Our target was inorganic diphosphatase, with this sequence: MATHATHITQGQQFFTNLDQIYADSSLVVDRAKDTKHPRIPQAVYPVDYGYLEGTTGGDGQPVDVFRGSAKNAGVVGVFLTADREKHDVEVKVLLDCTDEEIDQVRHLLKEVLKIGGLLVRRDHSLL

We began from a minibinder of 64 residues: MRTAKIRVGDTMYTISIDDDDEDDLSDDVIAAAAAAVISILSGKSPESEEFQDAYRQFKRAFLN

Predicted complex (target, then binder):
Amino acid sequence: MATHATHITQGQQFFTNLDQIYADSSLVVDRAKDTKHPRIPQAVYPVDYGYLEGTTGGDGQPVDVFRGSAKNAGVVGVFLTADREKHDVEVKVLLDCTDEEIDQVRHLLKEVLKIGGLLVRRDHSLL
Amino acid sequence: MRTAKIRVGDTMYTISIDDDDEDDLSDDVIAAAAAAVISILSGKSPESEEFQDAYRQFKRAFLN
Repeated sequence: MATHATHITQGQQFFTNLDQIYADSSLVVDRAKDTKHPRIPQAVYPVDYGYLEGTTGGDGQPVDVFRGSAKNAGVVGVFLTADREKHDVEVKVLLDCTDEEIDQVRHLLKEVLKIGGLLVRRDHSLL
Repeated sequence: MRTAKIRVGDTMYTISIDDDDEDDLSDDVIAAAAAAVISILSGKSPESEEFQDAYRQFKRAFLN
């Protein structure tokens, strides 16, 4: 009926949509924190890693998630990874991650797994 | 690691890229990733001024 006063800026739509996707799905952890990568045994997952069941990412696979230890932090950013073999960019959600855990994930992806990526941190809208 | 703030529309995003790389990652691959990122964050086509402005900022910050 009335015009709502809750004007969410257009620039936050991406992360607001991710919040809704997460709320509507179930996280399946298939690589627990401190477990080894299946192909590179010196690579140890610094946080839980899994996917959002029932979602479809850009490549038709479920959306990947790294889940850290910062309870109730929610979606704090994403890694956008470039997979050279697939010539594809994937979104990996950072859920409940501290700054230290984000850096550990970056190190895993870049230095151990040799996957290029960009980190986009979730910030408040400037409007 | 290099970090820059990229304005997309009226929203500032903090974007970091690990630029310490001994592999043959080319500027073309990084540019393609940038285009995908900006498309995702803006929801705009590459022809839009919002997209192009953000893309120029990205290139200035990360591809020189």

The site lay around a target strand running from L118 to R121. Here the target offered hydrophobic side chains, among them F14, F15, L80, V89, V91, L118 and V120, along with the charged R106, K110, R121 and D123 and a loop from T9 to Q12. The binder had two strands and two helices. Every structure I describe was computed rather than measured, as was every verdict on whether a replacement strengthened binding, weakened it or left it alone. Each candidate was built on the best design so far, which I call the baseline, and compared with it.

The first candidate was D10L+A36F+F58Y, changing a binder loop, the first helix and the second helix. The starting design had no reliable placement on the target, so I cannot say what the old residues touched. The calculation disfavored this candidate, and the start remained the baseline. The new sequence could not be placed reliably either, leaving no contacts to explain the result.

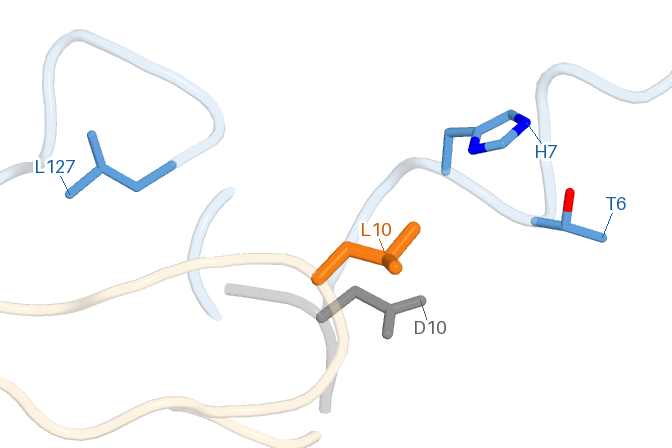
Binder D10L is shown with target T6, H7 and L127, with the old side chain gray, the new one orange and target residues blue. Only one of the repeated predictions is pictured each time, with dashes for its possible hydrogen bonds; the text goes by what most predictions agree on, which may be fewer bonds.

Next came M12S+S16E+A33L, two replacements in the binder's second strand and one in its first helix, again with no known contacts beforehand. Predicted affinity increased, and this became the baseline. Now there was an interface to look at. Binder E16 formed salt bridges with target R106 and R121, and its backbone hydrogen-bonded to that of target L119. Binder L33 rested against target A82, V89, G117 and L118, while binder S12 only grazed target D123. An acid between two arginines and a leucine on a hydrophobic patch plausibly anchored the binder, though their contributions could not be separated.

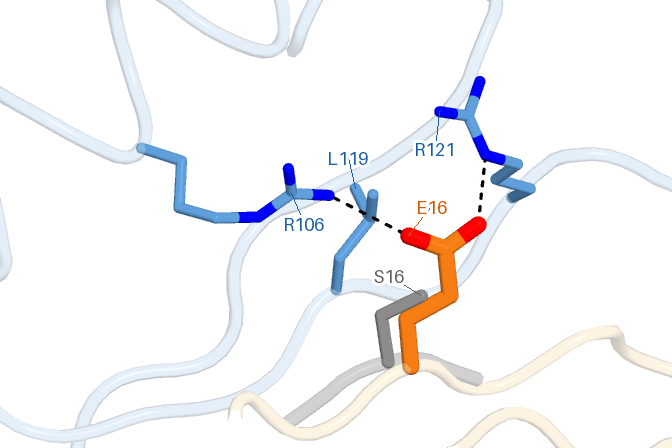
Binder S16E appears with target R106, L119 and R121.

Then came T14I alone. This threonine, in the second strand, lay against target R121 and shared a backbone hydrogen bond with it. The replacement was predicted to boost binding greatly and was carried forward. Isoleucine kept both interactions and also reached target D123, as binder S12 now did more firmly. Binder E16 lost its packing against target R121, and binder L33 its contact with target G117. Both side chains are beta-branched and suit a strand, so the gain probably came from isoleucine's larger nonpolar surface covering the carbon portions of the charged target residues.

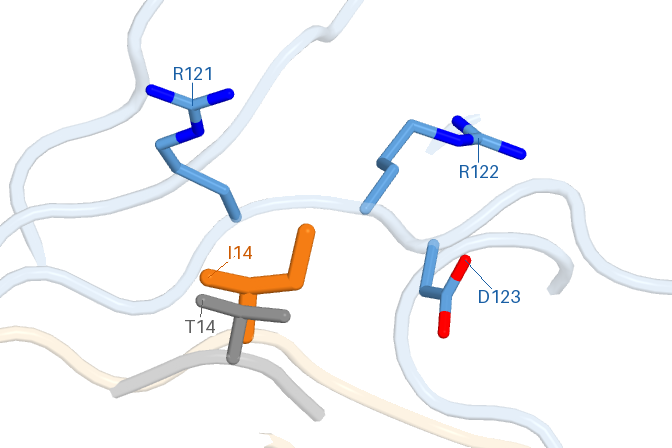
Binder T14I is drawn beside target R121, R122 and D123.

K5S+Y13F+E16S involved both strands. Binder K5 had a salt bridge to target D123, and binder E16 had its bridges to the arginines. Binder Y13 nestled against target F14, F15 and V120 and hydrogen-bonded to the backbone of that F14. Predicted affinity decreased sharply, and the baseline stood. The candidate had no dependable binding position. Removing two charges and the tyrosine hydroxyl together likely stripped away polar interactions that kept the strands aligned on the target.

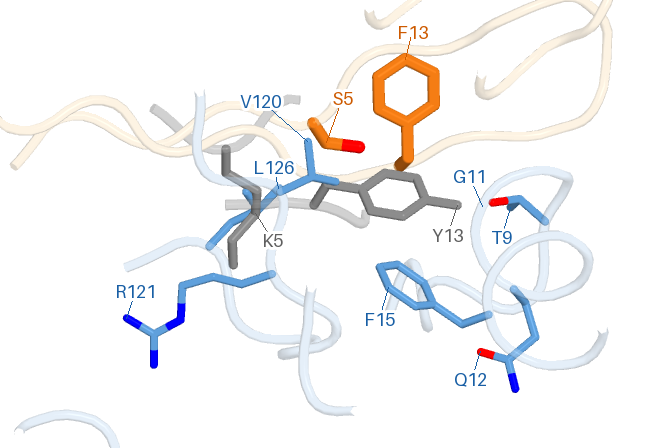
Binder Y13F and K5S are shown with target T9, G11, Q12, F15, V120, R121 and L126.

With K5R+T11D+S45P, we returned to the lysine paired with target D123. Binder T11, in the second strand, hydrogen-bonded to target Q13, and binder S45, in a loop, had no lasting contact. The calculation favored the combination, and all three were kept. Arginine preserved the salt bridge. Binder D11 settled against target G11, Q12 and Q13, hydrogen-bonding to the backbone of the latter two. Binder D18 also gained a backbone hydrogen bond to target K110, and binder E16 again leaned on target R121. Aspartate is a good acceptor for backbone amides, which offers one possible explanation.

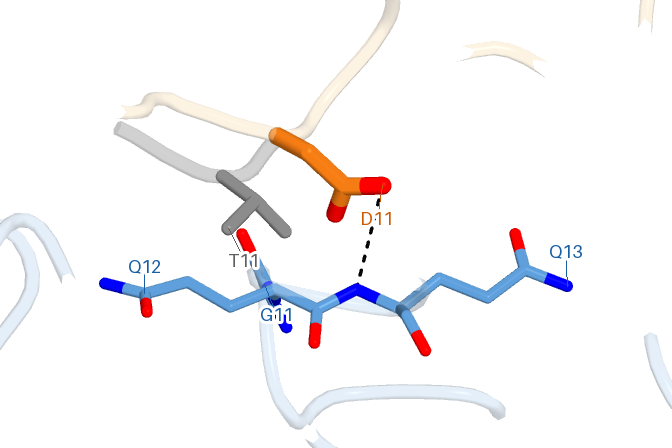
Binder T11D appears alongside target G11, Q12 and Q13.

Y13H+I14Q+E16M lay wholly in the second strand. It replaced the tyrosine that touched target Q12, F14, F15 and V120, the isoleucine against target R121 and D123, and the glutamate between the arginines. This was predicted to diminish binding severely and was dropped. No trustworthy arrangement of the complex emerged. My reading is that the chemistry was inverted, with polar groups put where packing had been and a neutral chain where a charge had been paired.

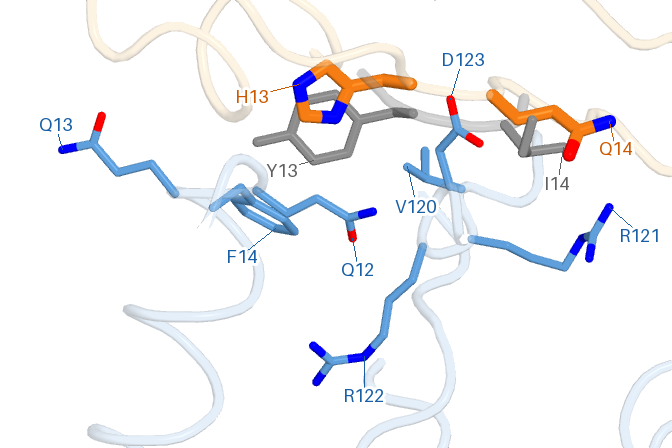
Binder Y13H and I14Q, laid onto the baseline's pose, are shown with target Q12, Q13, F14, V120, R121, R122 and D123.

The same strand carried D11R+Y13W+I17V. Binder D11 held the target backbone at Q12 and Q13, binder Y13 sat by the target phenylalanines, and binder I17 touched target L118. The calculation strongly disfavored this set, so the baseline stayed. Without a settled position for the binder, we can only infer why: arginine could not accept hydrogen bonds as aspartate had, tryptophan may have been too bulky, and valine had less reach.

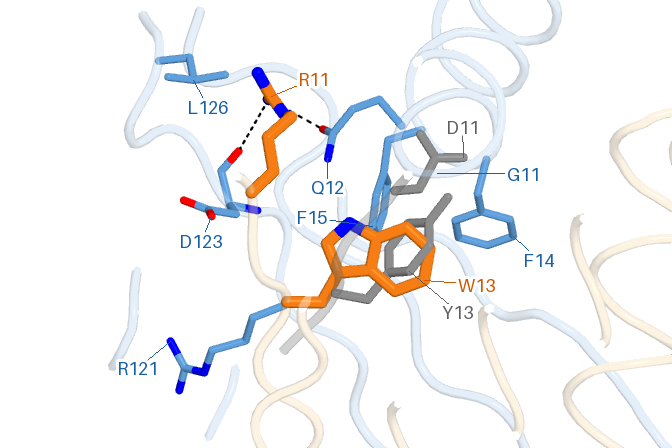
Binder Y13W and D11R are drawn with target G11, Q12, F14, F15, R121, D123 and L126.

A32R+A34G+I40L took us to the first helix. Neither alanine had a persistent target contact, while binder I40 touched target F14. Predicted affinity increased, giving a new baseline. Binder L40 kept that contact and added target L80. Binder R32 merely brushed target H87, binder G34 did the same at target L118, and the hydrogen bond from binder D18 to target K110 disappeared. Leucine's different branching may have fitted this hydrophobic surface better, although it was not tested alone.

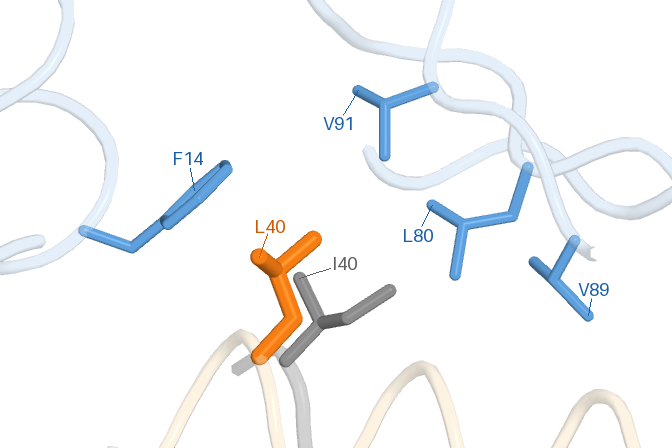
Binder I40L is shown among target F14, L80, V89 and V91.

A31E put an acid on the same helix, where the alanine had made no regular contact with the target. Predicted affinity was essentially unchanged, and the alanine stayed. Glutamate found no target partner either, which probably explains the indifference, even though binder L40 lost touch with target L80.

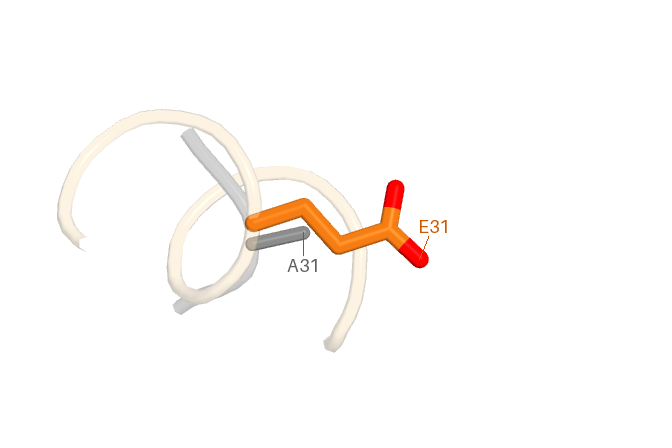
Binder A31E is shown with no target residue near enough to draw.

In R5K+Y13R+R32F, the outgoing binder residues were the arginine paired with target D123, the tyrosine against target F14, F15 and V120, and the arginine skimming target H87. Predicted affinity decreased steeply, and none of the three was adopted. The binder no longer docked convincingly. Lysine had made the same salt bridge earlier, so suspicion fell more on the other two replacements, particularly the one that set a charge against the target's phenylalanines.

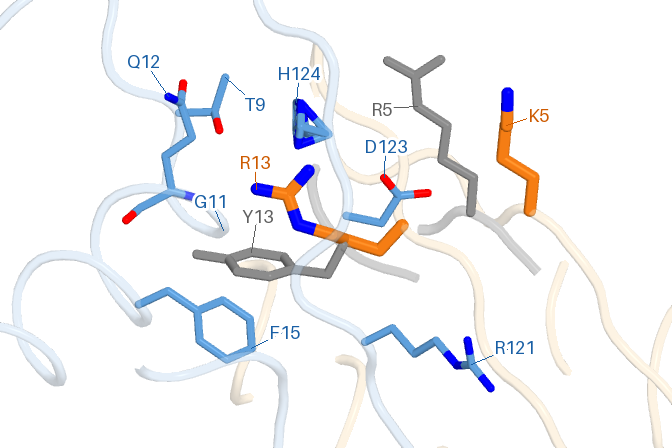
Binder Y13R and R5K appear with target T9, G11, Q12, F15, R121, D123 and H124.

Y13E+D21Y+D24V changed that tyrosine together with two acids in a binder loop. D21 had sat near the like charge of target E111, and D24 had only just reached target K110. The candidate was heavily disfavored by the calculation and set aside. Its position on the target was uncertain. Any relief of charge repulsion was apparently outweighed, perhaps by the loss of the aromatic ring.

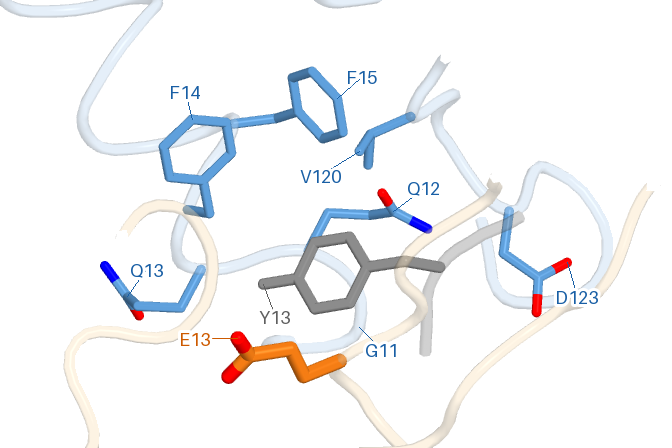
Binder Y13E, overlaid on the baseline's pose, is drawn with target G11, Q12, Q13, F14, F15, V120 and D123.

I15V+G34L+F58Q drew on the second strand and both helices, yet all three old residues met target L118, the glycine only lightly. Together the replacements were predicted to diminish binding greatly, and the baseline held. There was no reliable complex to inspect. Shortening one side chain, enlarging another and making the third polar may have disrupted the packing around target L118, or the binder's own core.

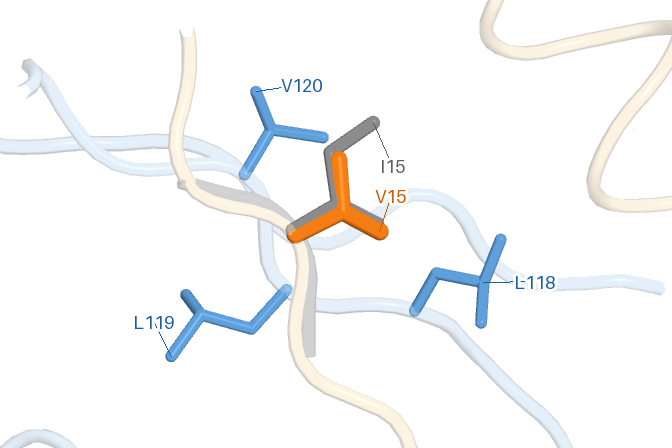
Binder I15V is shown next to target L118, L119 and V120.

Then we had I14T+I15T+L33Q. Binder I14 lay on target R121 and D123, binder I15 on target L118, and binder L33 across target L80, T81, A82, V89, G117 and L118. A large decrease in predicted affinity followed, and the candidate was discarded. It found no well-defined place on the target. All three replacements made a hydrophobic contact polar, and one undid T14I, so lost nonpolar packing was the likely cause.

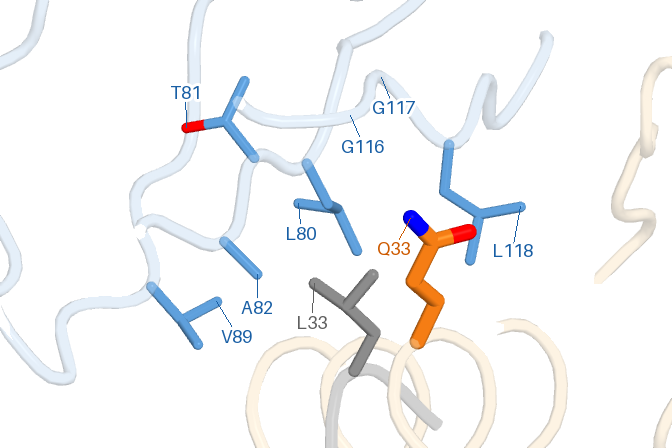
Binder L33Q appears with target L80, T81, A82, V89, G116, G117 and L118.

L33F changed only that helix leucine, on the patch around target L80, V89 and L118. The calculation disfavored it, and leucine remained. Phenylalanine touched the same target residues, and binder D18 regained its hydrogen bond to target K110. However, binder L25 came away from target G116, and binder A36 from target V89. The larger, rigid ring may have propped its neighbors off the surface, so being hydrophobic was apparently not enough here.

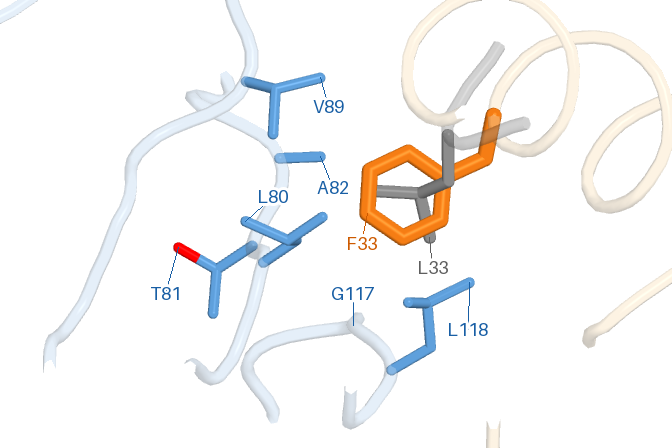
Binder L33F is drawn among target L80, T81, A82, V89, G117 and L118.

K59E reversed a charge on the second helix, where the lysine had no consistent target partner. The calculation showed no real preference, and the baseline was retained. Glutamate also stayed clear of the target, presumably leaving the interface with little to respond to.

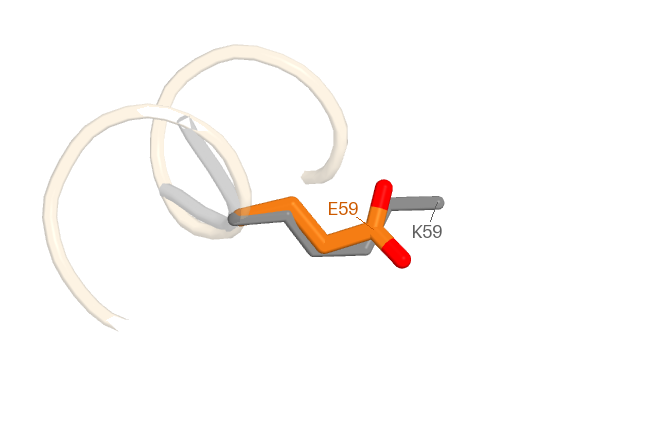
Binder K59E appears without target residues, none being close enough to draw.

L25M+L33I+V37A altered a binder loop and the first helix. L25 had touched target G116, L33 had covered its broad patch, and V37 had met target L80 and L118. This was predicted to boost binding, and it became the baseline. Binder M25 now lay against target G117, binder I33 against target L80 and L118, and binder A37 against target L118 alone. Binder L40 gained target V91, while binder S12 lost its packing and hydrogen bond with target D123. More compact side chains may have let the helix seat better, but the contacts did not clearly explain the gain.

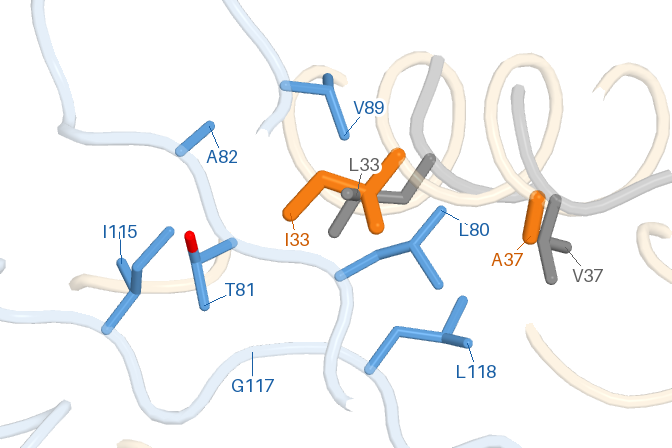
Binder L33I and V37A are shown with target L80, T81, A82, V89, I115, G117 and L118.

That was the best design overall, with a confidently modelled interface and predicted binding far better than at the start: MRTARIRVGDDSYIIEIDDDDEDDMSDDVIARIGAAAISLLSGKPPESEEFQDAYRQFKRAFLN

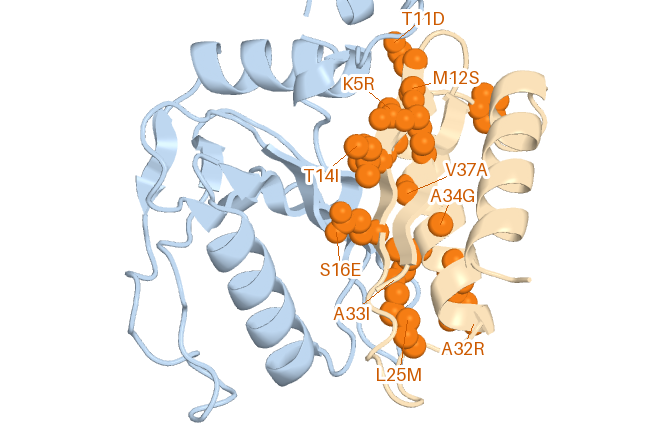
The whole final complex is shown with the target pale blue, the binder pale orange and side chains that differ from the start as orange spheres.

So what did this target want from a binder? The predictions favored a strand that paired its backbone with target L119 and R121. The clearest side-chain preference, isolated by a single replacement, was isoleucine over threonine at binder position 14. Combined replacements supported glutamate at 16 for target R106 and R121, aspartate at 11 for the target backbone at Q12 and Q13, and a positive charge at 5 for target D123. Tyrosine at 13 supplied both a ring and a hydrogen-bonding group, and every candidate that replaced it was strongly disfavored, although each carried other changes too.

Beside that strand, the predictions favored closely fitted hydrophobic groups. Binder I15, I17, I33, A37 and F58 surrounded target L118, and binder L40 and L41 met target F14. Position 33 fared best in designs with leucine or isoleucine, while glutamate at 31 or 59, away from the interface, made little difference. The calculations argued against a bulky ring at 33, against polar residues on the hydrophobic face, and against giving up the strands' salt bridges.